# Substitutions in a minibinder against a carboxymuconolactone decarboxylase family protein

The target is a bacterial protein of the carboxymuconolactone decarboxylase family.

Target sequence: MSEATYRLQLPKHDTNAPNERVRAVLTEVRRRSGMIPNMYAYMANAPEALETYLAGYEKFRSLSGFTPAEQEVVFLTISYENGCDYCMAAHSVIAEAKSKVPQPVTEAIRDGAPIPDAKLAALAAFTRAMLLTRGRPTESDVRGFLRAGYSEKQVLDVILAIAVKTLSNYSNHLFATPLDDAFKARKWAPAAVQDR

Starting binder sequence: DDDIDEVIDLLKRASKSDASKRYALAFEALRLLYKNADDDDDDDDDGDDAFDKFIKLAKKYLTDDQLERILRFLYYI

In silico complex, binder last:
């Protein structure tokens, strides 16, 4: 039997946390979004990690030059490869309720199946190549990305997205972060642990 | 039709739910409206008609405060 993933013993926080910096970051989250997602409540045990996540996330959305739909394809691709059930569910909901990703595209990514849109498939393929090679894509990988209409600047923005989702995907693994009710309609699970 | 009736049902249930379930029901209503907009080829907008329809229907069934909180969360996630 494989060993189970270690689970962090740190608590879930809210706006009355004893640490001032934890209170400050979670108060700002509540002010901006109206609630505190479970992922943020757990990650806040290291407030510098949550602060960095929130800053990188906002900058990726506002400055990457990817459309909202493309942003979700990138986030879903990273989260699928990392096996993060929380982020797969959350970004599936965001993709379909906000960012206008066609549901067949979301389903394809969730199933590890071919994406039925040539440009989004090229984006997902490049994102996957960057992630799995640990930043050493082939010339062919980069040419495919550029030919699809993306830029070399956007290579760096994919790196930003990978960094942002490493903060969330890895912390969610270690906390086994419970899924918020807001995201439960699109619950997802990776293949069984012993198959990996 | 049946899809609009389902959206109305989701919004009515959202108005009577706690905040976490209200977000889930409102997002499902948006998913259905965007899905239906994708099936109609006569809309040249990015689904702006679907979002406007969501707002129009939501104002009938949600309080202003409930709707503001849904939109705030949606905008920042």
């Amino acid at each position: 039997m494989s060993e189970a993933t270690y689970r962090l013993q740190l608590p879930k926080h809210d706006t009355n946390a004893p640490n001032e910096r934890v209170r400050a970051v979670l108060t700002e989250v509540r002010r901006r979004s109206g609630m505190i997602p479970n992922m943020y409540a757990y990650m806040a045990n290291a407030p510098e990690a949550l602060e960095t996540y929130l800053a990188g996330y906002e900058k990726f959305r506002s400055l990457s030059g990817f459309t909202p739909a493309e942003q979700e394809v990138v986030f879903l691709t990273i989260s699928y490869e990392n096996g993060c059930d929380y982020c797969m569910a959350a970004h599936s909901v965001i993709a379909e309720a906000k960012s206008k990703v066609p549901q067949p595209v979301t389903e394809a990514i969730r199933d590890g199946a071919p994406i039925p849109d040539a440009k989004l498939a090229a984006l997902a393929a490049f994102t996957r190549a960057m992630l799995l090679t640990r930043g050493r894509p082939t010339e062919s990988d980069v040419r495919g990305f550029l030919r699809a209409g993306y830029s070399e600047k956007q290579v760096l923005d994919v790196i930003l997205a990978i960094a942002v989702k490493t903060l969330s995907n890895y912390s969610n693994h270690l906390f086994a972060t419970p899924l918020d009710d807001a995201f439960k309609a699109r619950k997802w699970a990776p293949a069984a642990v012993q198959d990996r | 039709d049946d899809d609009i009736d389902e959206v109305i049902d989701l919004l009515k249930r959202a108005s009577k739910s706690d905040a976490s379930k209200r977000y889930a029901l409102a997002f499902e209503a948006l998913r259905l409206l965007y899905k239906n907009a994708d099936d109609d080829d006569d809309d040249d907008d990015d689904g702006d008609d679907a979002f406007d329809k969501f707002i129009k229907l939501a104002k009938k069934y949600l309080t202003d405060d409930q709707l503001e909180r849904i939109l705030r969360f949606l905008y920042y996630i």

All structures and binding effects below come from computer predictions, and none has been measured.

## p.Tyr23Phe and p.Tyr76Ser

The first design changes two binder tyrosines. Tyr23, in helix 2, rests against the target's Met35, while Tyr76, in helix 4, lies across the target's Arg32 and Ser33. Here is the call for the pair: predicted binding is about flat.

Phe23 keeps the Met35 contact, suggesting that the hydroxyl is dispensable there. Ser76 loses Arg32 but hydrogen-bonds to Ser33, which may offset the missing ring. The starting sequence remains the working design.

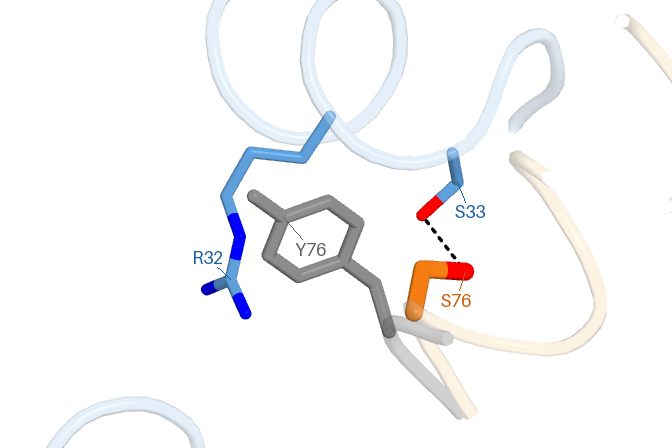
Close-up of p.Tyr76Ser near target Arg32 and Ser33, with the old side chain in gray, the new one in orange and target residues in blue. The close-ups each come from a single predicted structure, whose polar contacts are dashed; some don't hold up in repeat predictions, and the text doesn't count them.

## p.Asp48Thr and p.Tyr76Glu

The binder's Asp48, in helix 3, forms a salt bridge with the target's Lys100. It becomes threonine, while Tyr76, over Arg32 and Ser33, becomes glutamate. Seemingly, this variant's predicted affinity is far lower than that of the working design.

Glu76 keeps both neighbors and adds a salt bridge to Arg32, but Thr48 makes no lasting target contact. Losing the Lys100 pairing may be costly, or glutamate may be a poor substitute for the ring. This design cannot separate the two, and neither is kept.

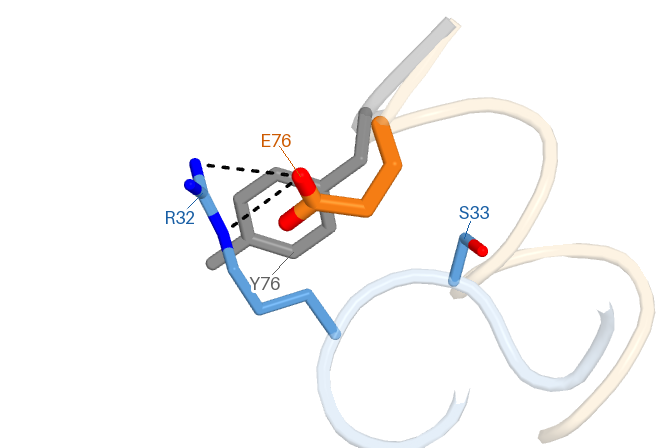
The p.Tyr76Glu substitution beside target Arg32 and Ser33.

## p.Arg72Gln and p.Leu74Tyr

Both positions are in binder helix 4. Arg72 leans on the target's Arg32 and Ser33, and Leu74 meets the target's Lys98 through close contact and a backbone hydrogen bond. Applied to the working design, the pair is predicted to disfavor binding.

Gln72 falls out of steady contact. Tyr74 reaches target Arg61, Ile94 and Lys98, with backbone hydrogen bonds to Tyr57 and Arg61. However, the binder shifts, and the backbone bonds from its Tyr75 to Lys98 and its Ile77 to Arg61 disappear. The bulkier ring may be displacing a well-seated C-terminus, though the loss of Arg72 could also contribute. Both substitutions are dropped.

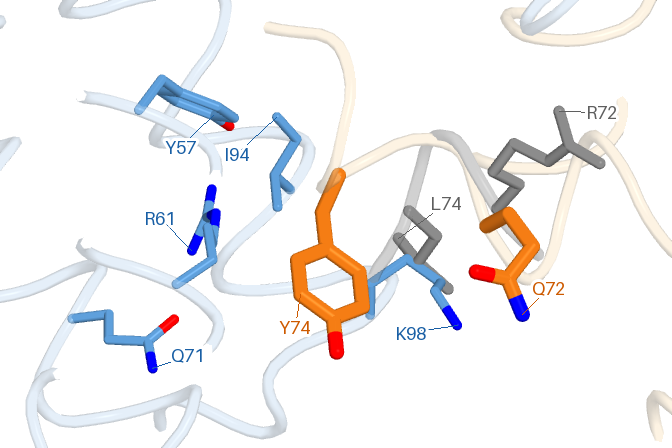
The p.Leu74Tyr and p.Arg72Gln substitutions, with the old binder overlaid on the new pose and target Tyr57, Arg61, Gln71, Ile94 and Lys98 drawn.

## p.Phe73Met

The binder's Phe73, in helix 4, sits among target Ser33, Met35 and Phe183. The computed verdict on methionine here is greatly reduced binding.

Met73 retains all those neighbors and even reaches Pro37, so the contacts alone do not explain the drop. A plausible reading is that this largely nonpolar site needs a flat, rigid ring, which a flexible chain cannot imitate. Phe73 stays.

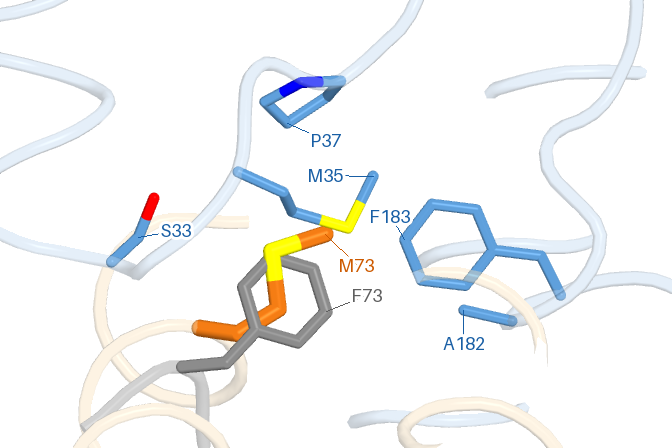
The p.Phe73Met substitution among target Ser33, Met35, Pro37, Ala182 and Phe183.

## p.Tyr76Gln

This design changes only binder Tyr76, the ring covering target Arg32 and Ser33. After the switch to glutamine, the binder is expected to bind much more loosely.

The model cannot place this variant reliably, so there are no new contacts to interpret. Since serine was tolerated alongside p.Tyr23Phe, a ring is not an absolute requirement. Perhaps a longer, flexible polar side chain offers neither tyrosine's broad surface nor serine's short hydrogen bond, which would also fit the glutamate result. Tyr76 is retained.

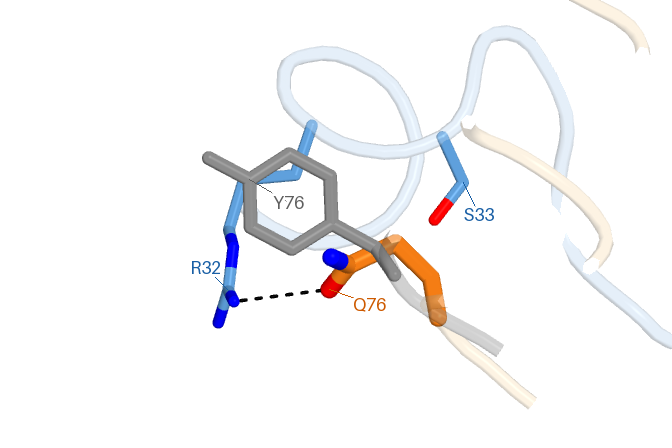
Position 76 with p.Tyr76Gln, shown with target Arg32 and Ser33.

## p.Asp38Val

The binder's Asp38, in helix 2, only grazes the target's Pro102. With valine in its place, the prediction is essentially no change from the working design.

Val38 has no persistent partner on the target. Removing the charge seems to matter little, and valine may be too short to use the proline's nonpolar surface. The substitution is not carried forward.

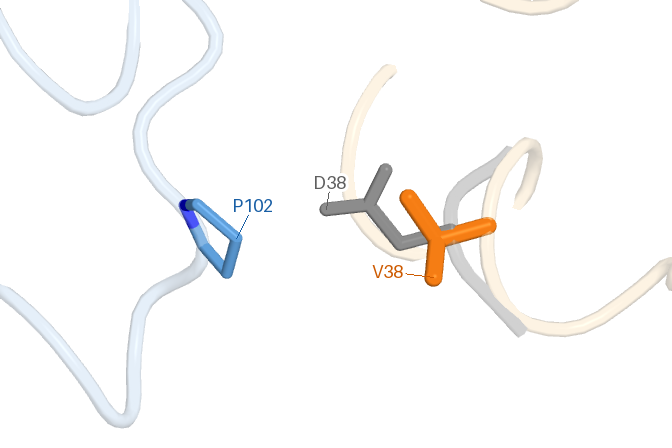
The p.Asp38Val substitution near target Pro102.

## p.Tyr34Met

Also in binder helix 2, Tyr34 lies against the target's Ala97 and Lys100. The call for methionine at this position is that modelled binding stays about level.

Met34 just brushes Glu96 and Ala97, and the binder's Ala24 loses touch with target Ala182. The thinner contacts do not account for the unchanged result, although the rest of the interface may be enough to absorb the loss. The working design keeps Tyr34.

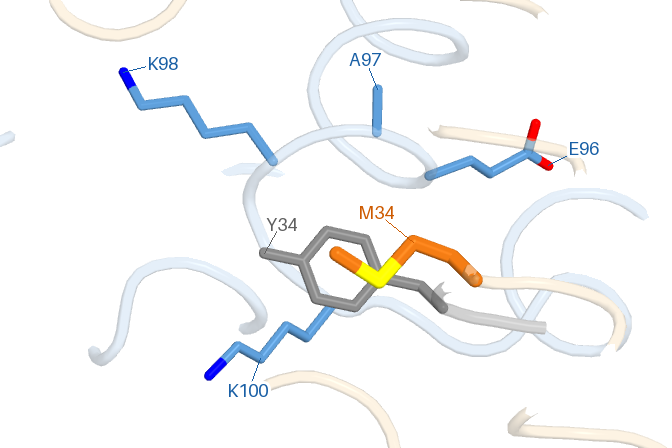
The p.Tyr34Met substitution with target Glu96, Ala97, Lys98 and Lys100.

## p.Arg31Lys and p.Phe73Ala

The binder's Arg31, in helix 2, contacts target Glu96 and Ala97, salt-bridges to Glu96 and hydrogen-bonds to Gln103, but it also sits near the like-charged Arg186. It becomes lysine, while Phe73, among Ser33, Met35 and Phe183, shrinks to alanine. The variant's computed affinity appears far lower than the working design's.

No trustworthy binding arrangement emerges. Given the methionine result, removing the ring at 73 is a likely cause, but lysine may do its own damage. Neither substitution is adopted.

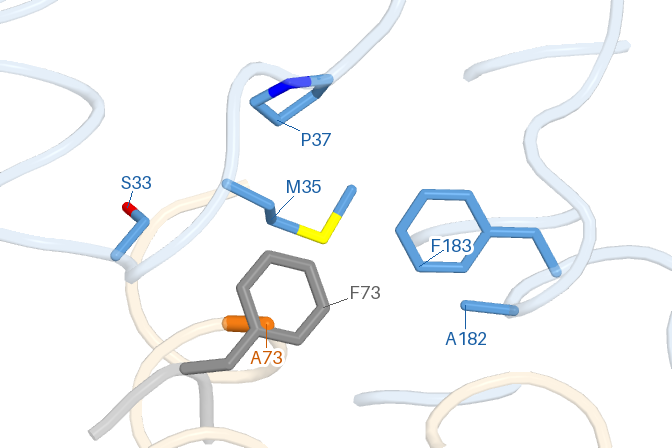
The p.Phe73Ala substitution with target Ser33, Met35, Pro37, Ala182 and Phe183.

## p.Arg69Gln

The binder's Arg69, in helix 4, makes only glancing contact with target Ser33 and Gly34. Applied to the working design, glutamine here is predicted to favor binding.

Gln69 itself has no steady target contact. Elsewhere, binder Tyr23 now reaches Ala182, and binder Arg31 gains a backbone hydrogen bond with Gln103. The benefit therefore looks indirect: removing a long, positive side chain near the target's arginine-rich stretch around Arg32 may let the binder settle better. This becomes the working design.

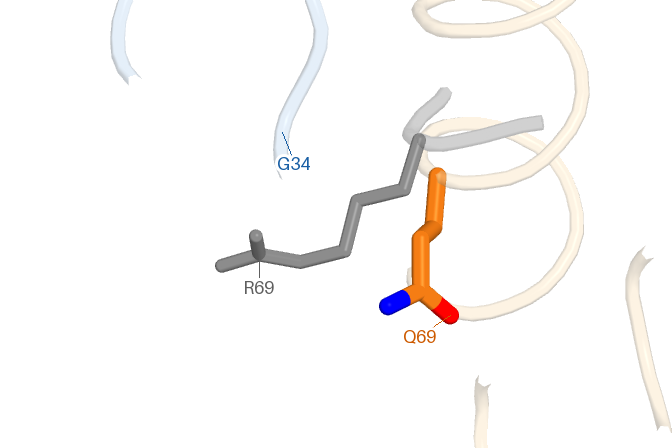
The p.Arg69Gln substitution near target Gly34.

## p.Phe73Gln

With Gln69 in place, this design puts a polar amide where binder Phe73 meets target Ser33, Met35 and Phe183. The predicted verdict is sharply reduced binding.

The model finds no dependable way to dock the variant. Glutamine lacks the ring and would bring hydrogen-bonding groups into greasy surroundings. Together with the methionine and alanine designs, this suggests that the site needs both aromatic shape and nonpolar character. Phe73 stays.

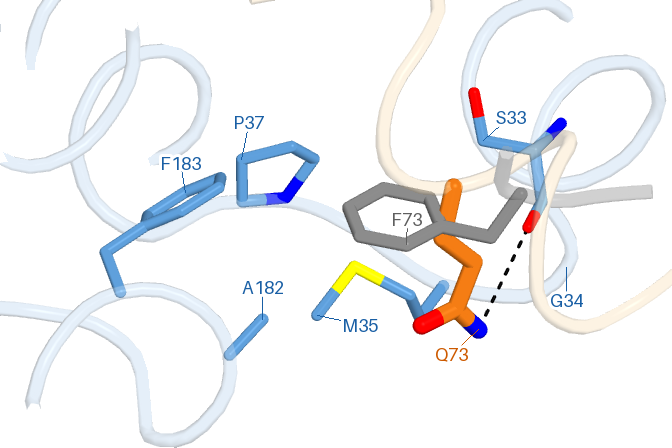
The p.Phe73Gln substitution with target Ser33, Gly34, Met35, Pro37, Ala182 and Phe183.

## p.Tyr23His and p.Arg31Lys

Binder Tyr23 now touches target Met35 and Ala182. Binder Arg31 salt-bridges to Glu96, hydrogen-bonds to Gln103 and lies against Arg186. After both substitutions, the prediction is for much looser binding.

His23 keeps Met35 and hydrogen-bonds to the backbone of Ser33, but loses Ala182. Lys31 gives up arginine's favorable interactions while leaving a positive charge near Arg186. The binder also shifts, pulling its Tyr34 off target Lys100. Either substitution could be responsible, and both are discarded.

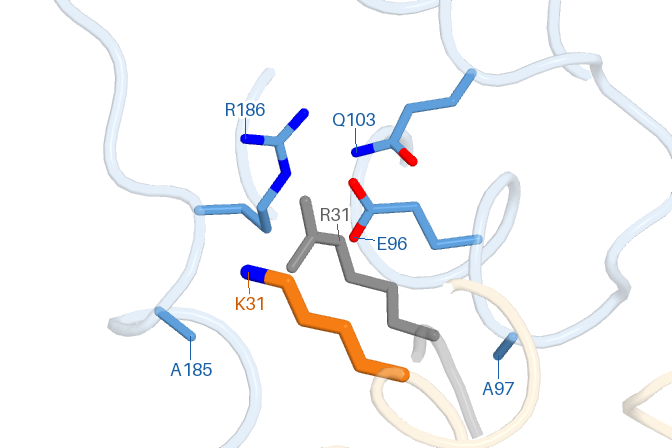
The p.Arg31Lys substitution with target Glu96, Ala97, Gln103, Ala185 and Arg186.

## p.Arg31Met and p.Asp38Tyr

This design replaces binder Arg31, with its links to target Glu96 and Gln103 and its like-charged neighbor Arg186. It also replaces binder Asp38, which currently has no steady partner. The pair is computed to be an improvement on the working design.

Met31 nestles against Val93, Glu96, Ala97 and Arg186, while Tyr38 lies on Pro102 and Pro104. Methionine probably trades the polar bonds for nonpolar contact without charge repulsion. Aromatic rings stack well on prolines, and tyrosine has reach that valine lacked. Neither substitution is tested alone, so they share the credit, and both join Gln69 in the working design.

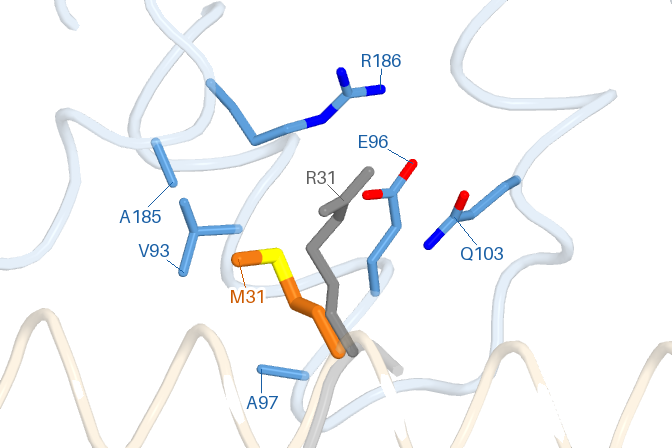
The p.Arg31Met substitution among target Val93, Glu96, Ala97, Gln103, Ala185 and Arg186.

## p.Tyr34Met and p.Tyr38Asp

Here binder Tyr34, against target Ala97 and Lys100, becomes methionine, and Tyr38, on Pro102 and Pro104, reverts to aspartate. The call for this pair is that predicted binding is steeply down.

Met34 contacts only Glu96, and Asp38 merely skims Gln103. Binder Met31 loses Ala97, and the salt bridge to Lys100 passes from binder Asp48 to Asp49. Because p.Tyr34Met was neutral earlier, losing Tyr38 is a reasonable suspect, but Tyr34 may matter more now that Arg31 is gone. Both tyrosines stay.

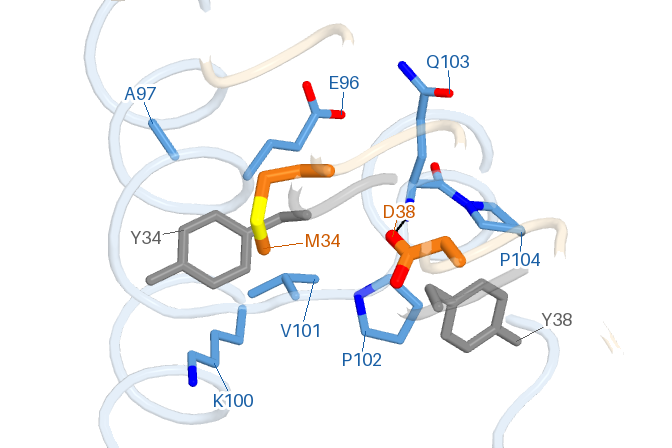
The p.Tyr34Met and p.Tyr38Asp substitutions with target Glu96, Ala97, Lys100, Val101, Pro102, Gln103 and Pro104.

## p.Tyr23His and p.Arg72Tyr

Binder Tyr23, touching target Met35 and Ala182, is changed together with binder Arg72, which rests on Arg32 and Ser33. Compared with the working design, this variant seems to have far lower modelled affinity.

Tyr72 preserves arginine's neighbors. His23 again bonds to the Ser33 backbone and loses Ala182, and again the binder shifts, this time breaking the hydrogen bond from its Ser20 to target Asp181. The repeated pattern casts suspicion on histidine without clearing Tyr72. The working design is unchanged.

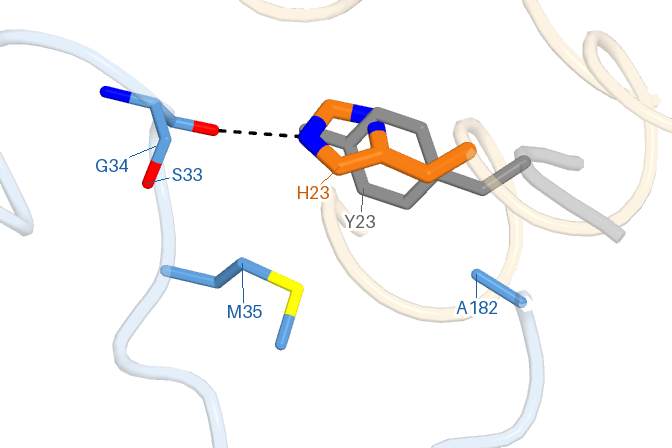
The p.Tyr23His substitution with target Ser33, Gly34, Met35 and Ala182.

## p.Tyr23His and p.Tyr76His

Two binder tyrosines become histidines: Tyr23, against target Met35 and Ala182, and Tyr76, which now spans Arg32, Ser33 and Tyr40. Applied to the working design, the pair is predicted to strongly disfavor binding.

His23 holds only Met35, and His76 only Arg32. Binder Lys35 also loses Gln103, and Ile77 loses its backbone bond to Arg61. The smaller, more polar rings probably cover these surfaces less well, though their separate effects are unknown. Neither is kept.

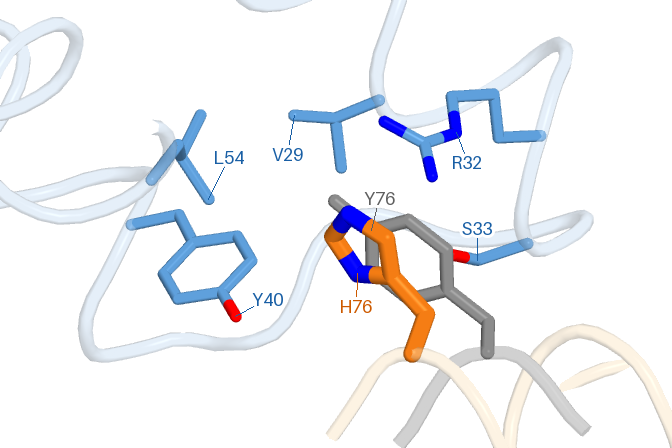
The p.Tyr76His substitution with target Val29, Arg32, Ser33, Tyr40 and Leu54.

## The resulting binder and what the predictions favor

The best design overall carries p.Arg31Met, p.Asp38Tyr and p.Arg69Gln. It is predicted to bind far better than the starting sequence, with a confidently modelled interface.

Final binder sequence: DDDIDEVIDLLKRASKSDASKRYALAFEALMLLYKNAYDDDDDDDDGDDAFDKFIKLAKKYLTDDQLEQILRFLYYI

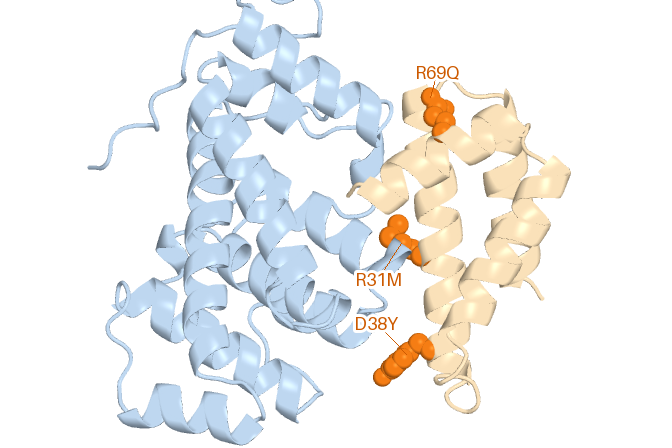
The whole final complex, with the target in pale blue, the binder in pale orange and side chains that differ from the start as orange spheres.

On binder helix 4, the predictions most clearly favor phenylalanine at 73, against target Met35, Pro37 and Phe183. Tyrosine suits 76, over Arg32, Ser33 and Tyr40, with serine tolerated in one pairing. Position 69 does better as glutamine than as arginine. Arg72 and Leu74 are worth keeping, along with the backbone hydrogen bonds from residues 74, 75 and 77 to target Lys98, Tyr57 and Arg61.

Along helix 2, the predictions favor a largely nonpolar face: tyrosine or phenylalanine at 23 against Met35, and methionine at 31 near Val93 and Arg186 combined with tyrosine at 38 over Pro102 and Pro104. Tyr34 and helix 3's Asp48, both meeting Lys100, are safest retained. Phe27 and Leu30 also contact the target, but were never varied.

The clearest things to avoid are losing the ring at 73 and placing glutamine at 76. Histidine at 23, lysine at 31, and glutamate or histidine at 76 also look unfavorable, although each was tried only in combination. Throughout, a new salt bridge or hydrogen bond does not ensure better predicted binding when it comes at the expense of well-fitted contacts.